Scientist: What is the starting design, and how does it sit on its target?

Colleague: It is a 68-residue minibinder against NAD(P)H-hydrate epimerase from Halobacteria, or possibly one domain of that enzyme. The prediction cannot place it on the target with any confidence. The structures here are computed rather than measured, and every effect on binding is a judgment drawn from how a model rates the predicted interface.

Scientist: These are the two sequences we begin with.

Target: MDSTLFHTADGEPVPAVTAAEMRAVDRVAVETFGLSLLRMMENAGRNLAAAVREVRSGPVTVLAGSGGNGGGGLCCARHLANRELSVSVVLDRDPGELEGAARTQYETLSAMDVPIDVGTAALESADPAALVDALVGYGLDGALRGQAADLARATAKRDCPVVSLDVPSGINATTGAVVGPAVDPDQVVTLALPKTGLTETGAALRLADISIPAGVYEQLDSPYTSPFDDSYTVEIRRQ

Starting binder: NEEIDEFAKKFESTLAILYQIAFKLAESESIDAGEYEAIKAVLIPLVLIAEKLIKKYSPDGGKDYFGD

Here is the predicted structure of the unmutated complex.
């Protein structure tokens, strides 16, 4: 982990991680500490919803992929809908393809009166006051493909604030490299620790607490001082 | 195979360290922006190769709990 890339608004250093390092953190949290993906995802979705509510009043459209990032987006949509916001969801694939935690989030959301549709036609017919990018997080391998790529391209056509979950979809989390379509957000809500690739984005950065125990970092022999204080999110800045 | 998986994980970890060092050198202006971009252009494809090897040869397939 590298504590030289980011700091809080008060100047406290914040450790940054590569995609591989974050994968190890998530794996130890789940496999050794028993902190389930659903629990981390709930914290991610709630903190994302809080950040989105600060951006603009009005309809929100959430773009969700099929993995953990998409599940966080679906969770966010539920939290926003519970706050009387007009929320719609656009998936990058048929909901029958959703599995695991993302499927669990979809099933809860589908039992509500939130519109859930697939593909760019649904986004094109929406008139959102804000967009949430939850297509792909730190685990992106290469370029965005298929309908995720199409949705990312479509975000550039919108004249509204965009908030990305974890990492702007289409950007490599380690390097910041863009090798295909990518979302260009106004704000990123990154989870647990900032990814090293976020040095390359111009977006406002917020770090969200997903309740990973300090013992996870101890097991990985990684120095950790929590950047969180009296809140579940903290603004971070590039050094 | 277990040996390839171990190599790929160590390779990725080492590349991440080199990337962080290059970033710090560019931030301190010890290397210029052109030198930094040239170093990144070499490191980025190597990180992608390491990630592909992990996905192919890891017993857990390089499982991402939250990252995808």
């Amino acid at each position: 982990m590298d504590s030289t890339l980011f700091h809080t608004a008060d100047g406290e250093p914040v450790p940054a991680v590569t995609a591989a390092e974050m994968r190890a953190v998530d794996r130890v949290a789940v496999e050794t500490f028993g902190l389930s993906l659903l629990r981390m995802m709930e914290n991610a979705g709630r903190n994302l919803a809080a950040a989105v509510r600060e951006v603009r009043s009005g309809p929100v459209t959430v773009l969700a992929g099929s993995g953990g990032n998409g599940g966080g987006g679906l969770c966010c949509a539920r939290h926003l809908a519970n706050r009387e916001l007009s929320v719609s969801v656009v998936l990058d694939r048929d909901p029958g393809e959703l599995e695991g935690a993302a499927r669990t989030q979809y099933e809860t959301l589908s039992a509500m009166d939130v519109p859930i549709d697939v593909g760019t036609a649904a986004l094109e017919s929406a008139d959102p006051a804000a967009l949430v990018d939850a297509l792909v997080g730190y685990g992106l391998d290469g370029a965005l493909r298929g309908q995720a790529a199409d949705l990312a391209r479509a975000t550039a056509k919108r004249d509204c604030p965009v908030v990305s979950l974890d990492v702007p979809s289409g950007i490599n989390a380690t390097t910041g490299a863009v090798v295909g379509p990518a979302v260009d957000p106004d704000q990123v809500v990154t989870l647990a620790l900032p990814k090293t690739g976020l040095t390359e984005t111009g977006a406002a950065l917020r770090l969200a607490d997903i309740s990973i125990p300090a013992g996870v970092y101890e097991q990985l022999d990684s120095p950790y001082t929590s950047p969180f204080d009296d809140s579940y999110t903290v603004e971070i800045r590039r050094q | 195979n277990e040996e390839i998986d171990e190599f790929a994980k160590k390779f990725e970890s080492t590349l991440a360290i080199l990337y962080q060092i290059a970033f710090k050198l560019a931030e301190s202006e010890s290397i210029d922006a052109g030198e930094y971009e040239a170093i990144k252009a070499v490191l980025i494809p190597l990180v992608l190769i390491a990630e592909k090897l992990i996905k192919k040869y890891s017993p857990d397939g390089g499982k991402d709990y939250f990252g995808d």

What does K24R do, in the binder's first helix?

Colleague: It makes no real difference in silico. Arginine keeps the positive charge of lysine, and the binder's placement is uncertain with either. The starting design stays as the parent sequence, the best so far and the one each mutant is built on and compared with.

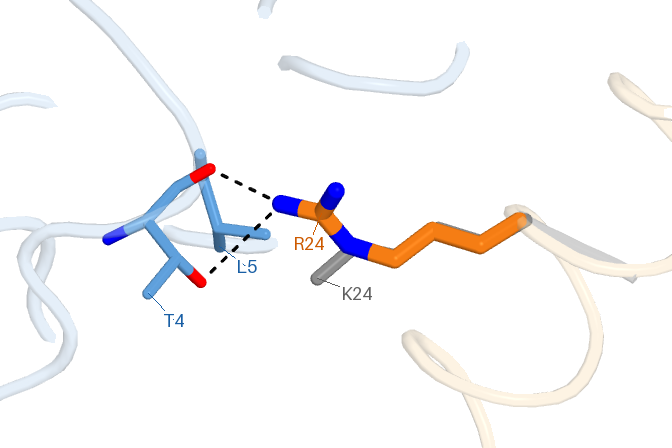
K24R near target Thr4 and Leu5, with the old binder laid onto the new pose, the old side chain in gray, the new one in orange and target residues in blue. In every panel, a dashed line is a polar contact in that particular model; only those that persist from model to model count as bonds in the text.

Scientist: What about reversing a charge in that helix with E27K?

Colleague: Predicted binding is about level with the parent sequence. Neither the acid nor the base gives a dependable pose, so Glu27 stays.

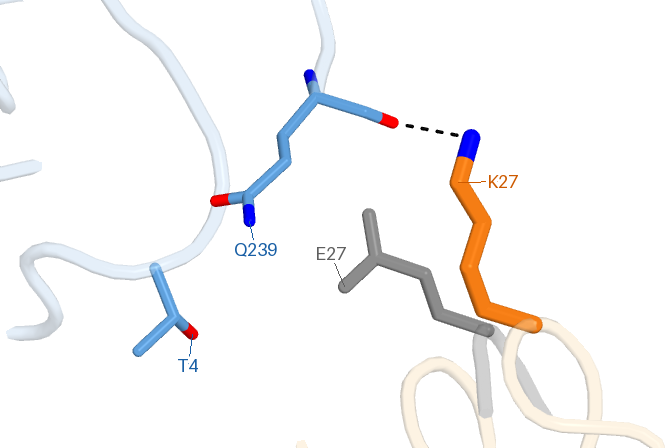
E27K, shown with target Thr4 and Gln239.

Scientist: And Q20H, also in the first helix?

Colleague: The mutant performs much like the parent sequence in silico. Binder His20 does find a place against target Leu5 and Thr199, where Gln20 had no reliable position. That contact brings no overall gain, and the mutation is not kept.

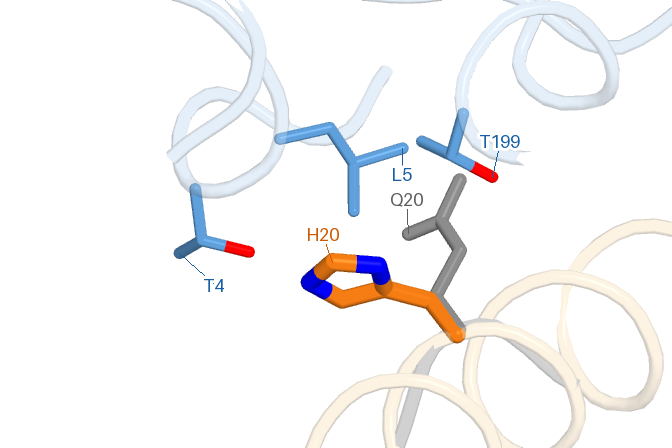
Q20H with target Thr4, Leu5 and Thr199, the old binder overlaid on the new pose.

Scientist: How does the neighboring Y19E fare?

Colleague: It is expected to be a weaker binder. A large aromatic side chain gives way to a charged one, which may remove useful nonpolar surface. That is only an inference, since neither version docks convincingly. Tyr19 is retained.

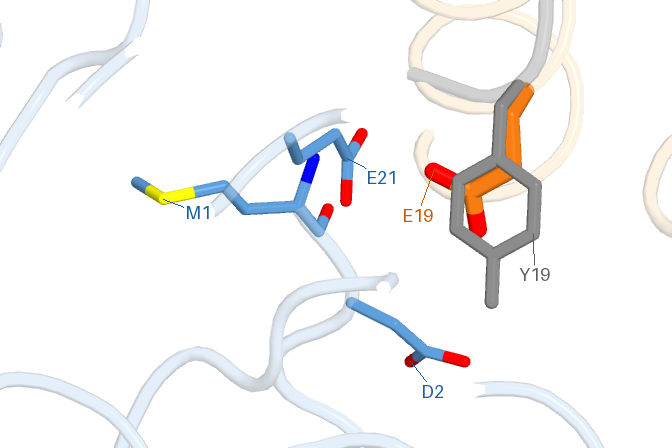
Y19E with target Met1, Asp2 and Glu21, the old binder overlaid on the new pose.

Scientist: What about the opposite exchange earlier in the helix, E12Y?

Colleague: That one underperforms in silico, so Glu12 remains. The pose is unresolved both before and after, leaving no contacts to explain the loss.

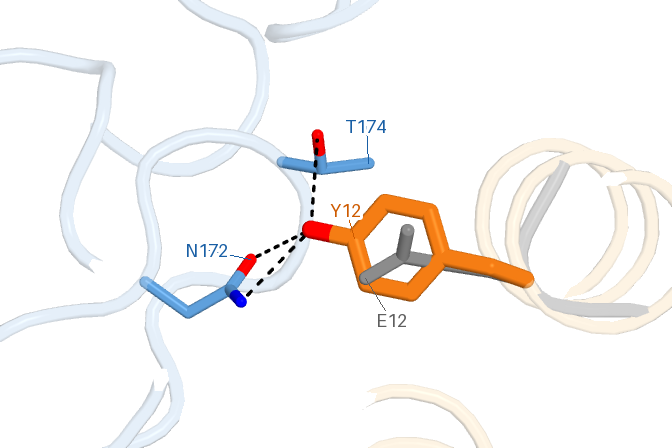
E12Y with target Asn172 and Thr174, the old binder overlaid on the new pose.

Scientist: What happens with G67S, in the loop that forms the binder's tail?

Colleague: The predicted stability of the complex hardly moves. Serine allows fewer backbone shapes than glycine, but with both versions poorly placed, we learn little about whether that matters. The parent sequence keeps Gly67.

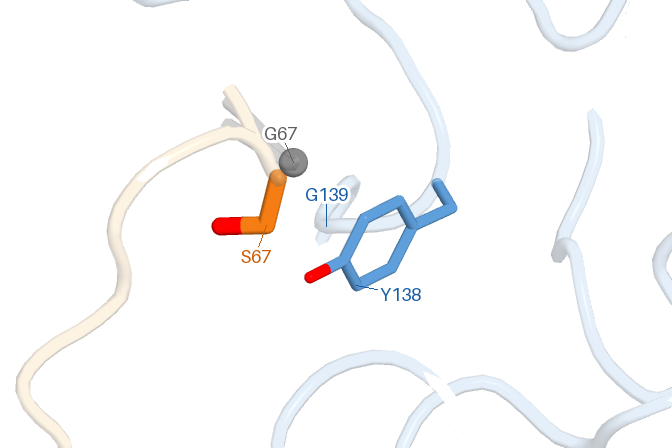
G67S, shown with target Tyr138 and Gly139.

Scientist: And K9R, back in the first helix?

Colleague: It is expected to bind about as well as the parent sequence and is set aside. One long, positive side chain replaces another, and the binder still has no settled position.

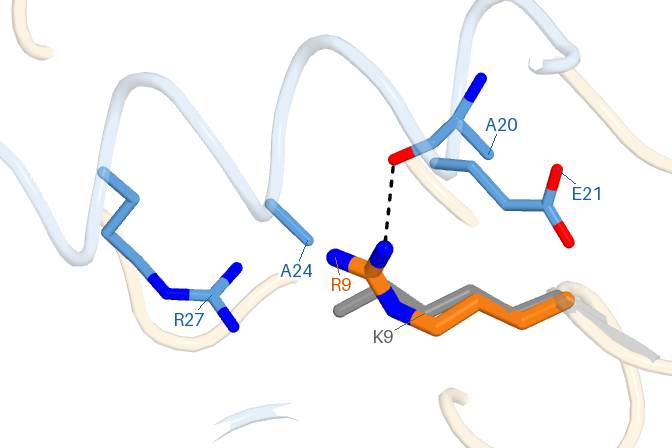
K9R with target Ala20, Glu21, Ala24 and Arg27, the old binder overlaid on the new pose.

Scientist: What does F23Y do in the same helix?

Colleague: It outperforms the parent sequence in silico and takes its place. With Phe23 the pose was uncertain, whereas binder Tyr23 rests against target Leu5 and Thr199. Tyrosine keeps the ring and adds a hydroxyl, which may suit a patch that is part nonpolar and part polar. No hydrogen bond from that hydroxyl shows up, though, so the reason is tentative.

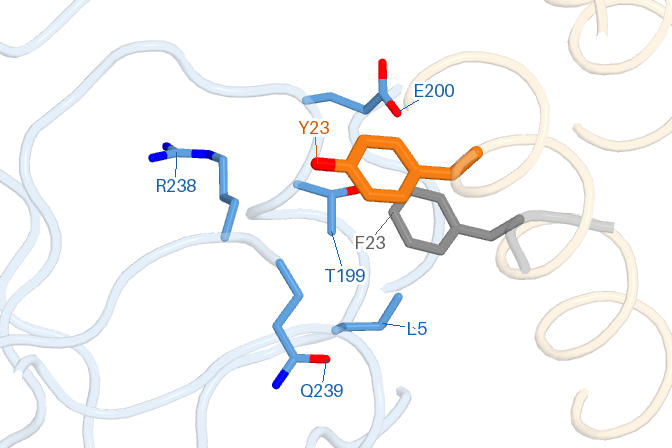
F23Y among target Leu5, Thr199, Glu200, Arg238 and Gln239.

Scientist: With Tyr23 in place, what about E51S in the second helix?

Colleague: The prediction is essentially unchanged. Binder Glu51 hydrogen-bonds to target Asn172 and Thr174, while the shorter serine loses those bonds and only grazes target Asp141. Elsewhere, binder Asp68 gains a backbone-to-backbone hydrogen bond with target Gly137, which might offset the loss. Glu51 stays.

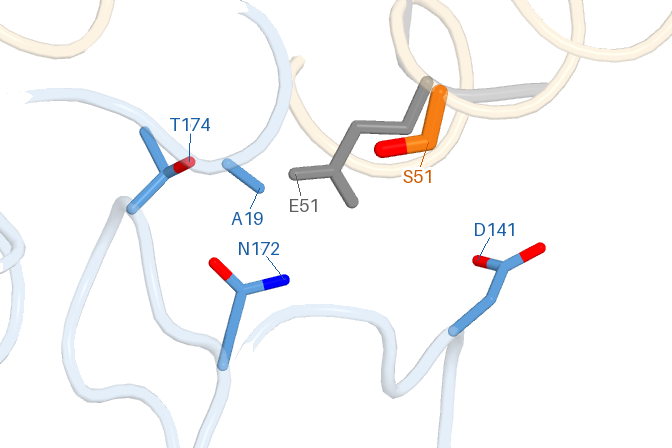
E51S with target Ala19, Asp141, Asn172 and Thr174.

Scientist: And L48K, about a turn away?

Colleague: This mutation is predicted to destabilize the complex and is dropped. Binder Leu48 only brushes target Asn172, yet with lysine the pose becomes unreliable. So light a contact hardly explains that. Perhaps the leucine helps hold the binder's own helices together, a job a charged residue would do poorly.

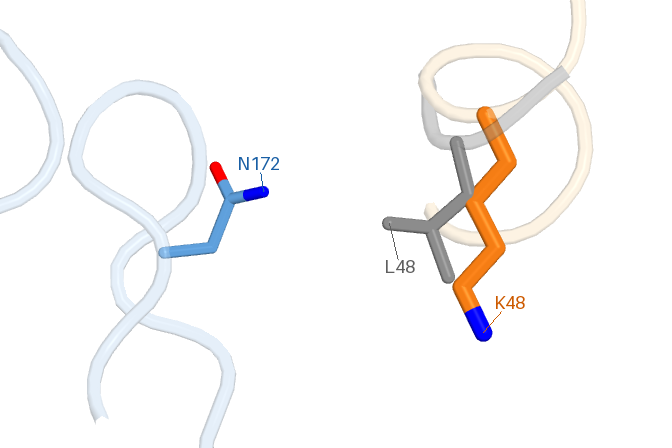
L48K, shown with target Asn172.

Scientist: What if position 19 changes again, this time as Y19M?

Colleague: The mutant is expected to be a much stronger binder, and it becomes the parent sequence. Binder Tyr19 lies against Thr175, in a target loop, and hydrogen-bonds to its backbone. Met19 gives up the bond and keeps the packing. A flexible, nonpolar side chain may fit there more comfortably than a rigid ring. Glutamate's earlier loss is consistent with a preference for nonpolar contact, although it came in a different background.

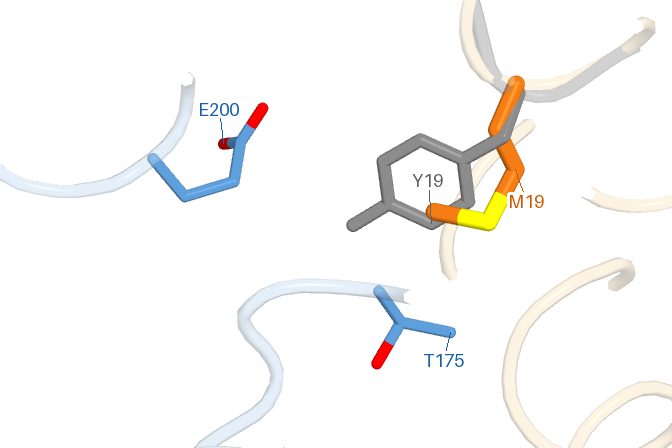
Y19M with target Thr175 and Glu200.

Scientist: How does S13D, in the first helix, compare with that new parent sequence?

Colleague: It underperforms by a wide margin in silico. Binder Ser13 hydrogen-bonds to target Glu21, and aspartate puts a negative charge beside that same acid. The neighboring bond from binder Glu12 to target Thr18 disappears too. Repulsion probably disturbs this stretch of the helix, so Ser13 stays.

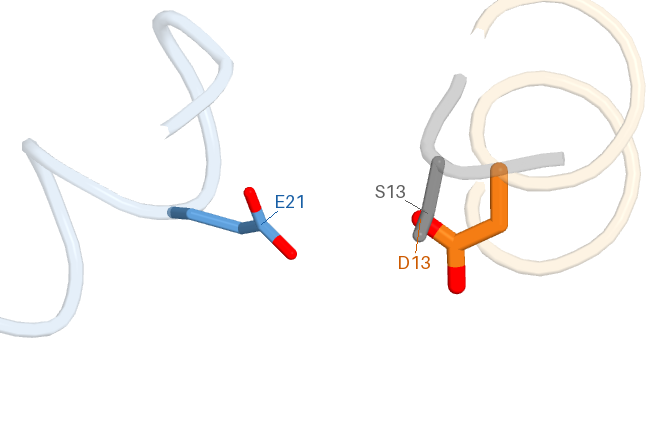
S13D, shown with target Glu21.

Scientist: What about Q20S?

Colleague: It is predicted to stabilize the complex, and we carry it forward with Tyr23 and Met19. Binder Gln20 leans on target Asp2 and Leu5. Ser20 keeps the Leu5 contact and forms a hydrogen bond to Asp2. Histidine gave packing alone and no gain in the starting background, so the benefit plausibly comes from a short hydroxyl well placed to meet the acid.

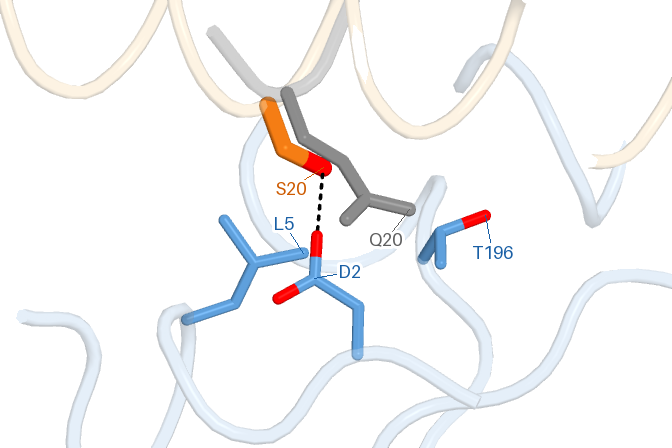
Q20S with target Asp2, Leu5 and Thr196.

Scientist: And I44Y, in the second helix?

Colleague: A far weaker binder is expected, and Ile44 is kept. Both side chains pack against target Thr175 and Ala177. The tyrosine even adds a hydrogen bond to the Thr175 backbone, and binder Glu51 gains one to target Thr174. However, binder Ser13 loses its bond to target Glu21. The bulkier ring may shift the whole binder, trading local gains for a poorer fit at the first helix.

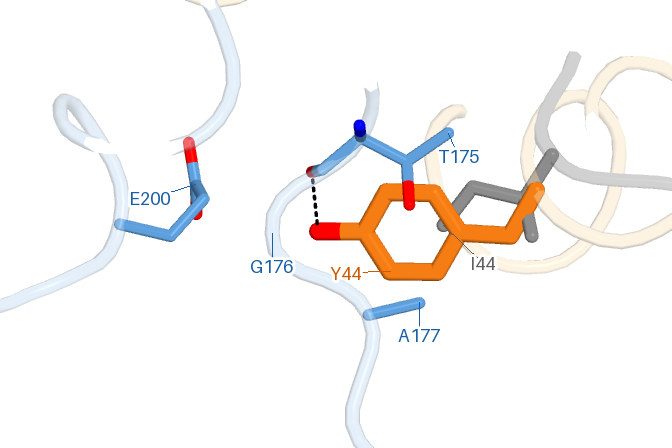
I44Y with target Thr175, Gly176, Ala177 and Glu200.

Scientist: What does shortening an acid in that helix do, with E37D?

Colleague: It neither stabilizes nor destabilizes the predicted complex to any real degree. Binder residue 37 has no lasting contact with the target in either form. Binder Glu12 picks up some packing against target Ala20, with no evident benefit, and the parent sequence stands.

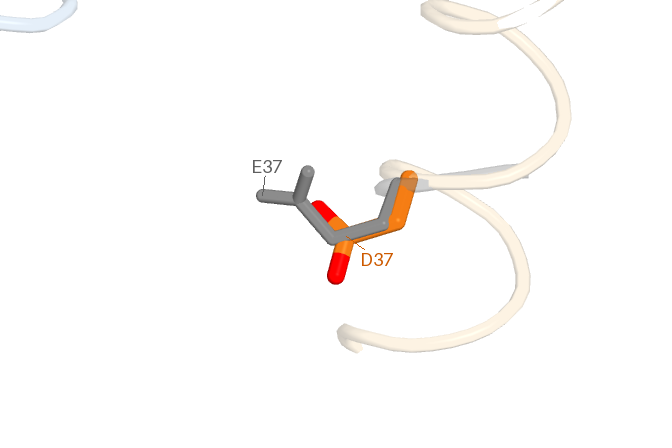
E37D, with no target residue close enough to be drawn.

Scientist: How does K24R behave in the present parent sequence?

Colleague: Once more it comes out about even in silico. Binder Lys24 lies against target Thr4 and Gln239. Arginine keeps the Thr4 contact and adds a hydrogen bond there, but no longer touches Gln239. That looks like a fair exchange, and Lys24 stays.

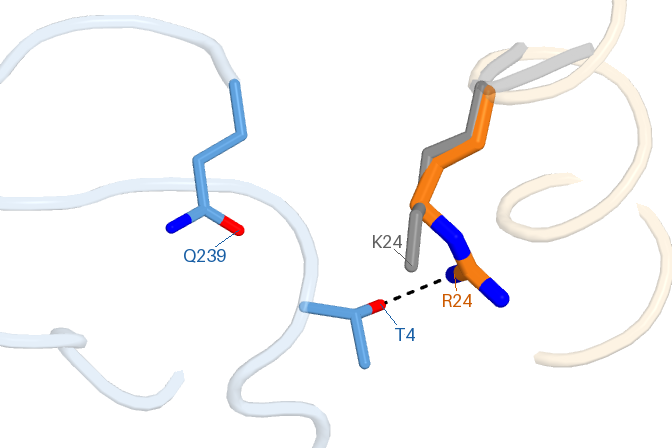
K24R, shown with target Thr4 and Gln239.

Scientist: And Y36D, in the second helix?

Colleague: The prediction is a less stable complex, so the mutation is rejected. Binder Tyr36 both packs against target Glu200 and hydrogen-bonds to it, while Asp36 keeps no steady hold on the target. Aspartate is probably too short to reach, and its charge is ill suited to approaching a glutamate.

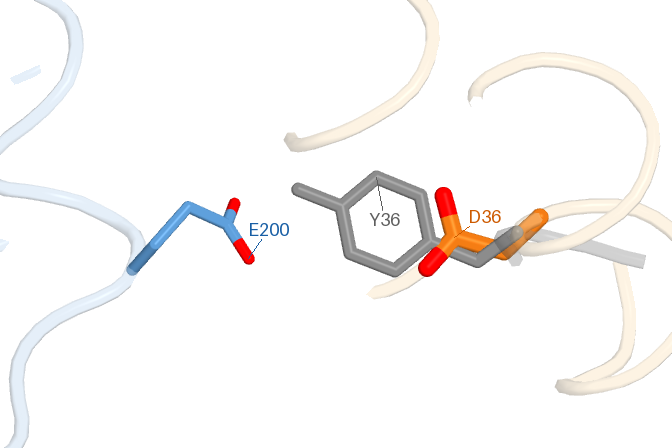
Y36D, shown with target Glu200.

Scientist: Which design comes out best overall?

Colleague: The one carrying F23Y+Y19M+Q20S. It far outperforms the starting design in silico, and its interface is predicted with confidence.

Final binder: NEEIDEFAKKFESTLAILMSIAYKLAESESIDAGEYEAIKAVLIPLVLIAEKLIKKYSPDGGKDYFGD

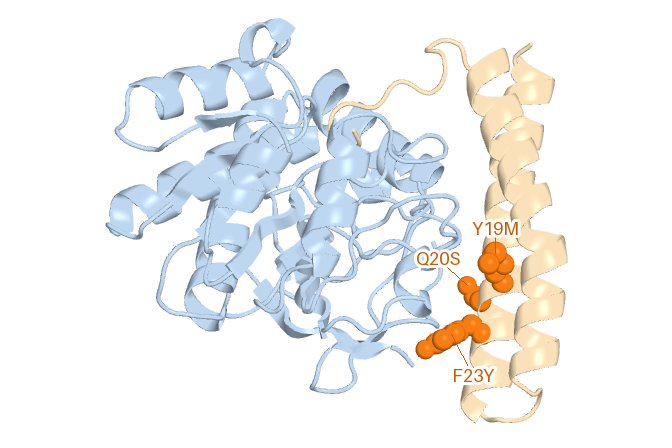
The whole final complex, with the target in pale blue, the binder in pale orange and the side chains that differ from the start as orange spheres.

Scientist: So what does this target want from a binder?

Colleague: On the binder's first helix, the predictions favor small, neutral hydrogen-bond donors facing the target's acids: Ser13 at Glu21 and Ser20 at Asp2. They also favor flexible, nonpolar Met19 on target Thr175 and aromatic Tyr23 on target Leu5 and Thr199. Binder Glu12 adds a hydrogen bond to target Thr18.

On the second helix, they favor compact nonpolar packing on the target loop from Thr174 to Ala177, supplied by binder Ile44 and Val47. Target Glu200 takes a hydrogen bond from binder Tyr36 and a salt bridge from binder Lys40, while binder Lys55 pairs with target Asp141.

The modelled tail contributes as well. Binder Asp60 and Asp64 form salt bridges with target Arg27 and Arg23 respectively, and binder Tyr65 hydrogen-bonds to target Glu31. Binder Phe66 nestles in a largely nonpolar patch that includes target Leu37, Met40, Met41, Leu191 and Ile210, and binder Gly67 bonds backbone to backbone with target Gly137 through Gly139. No mutant probes the tail, Lys40, Val47 or Lys55 in a well-placed design, so their importance is inferred from structure alone.

Binder positions 24, 37 and 51 tolerate the substitutions tried. The predictions argue against acids at binder positions 13, 19 and 36, lysine at 48, and tyrosine at 12 or 44. They favor a good overall fit above an extra hydrogen bond that costs contacts elsewhere.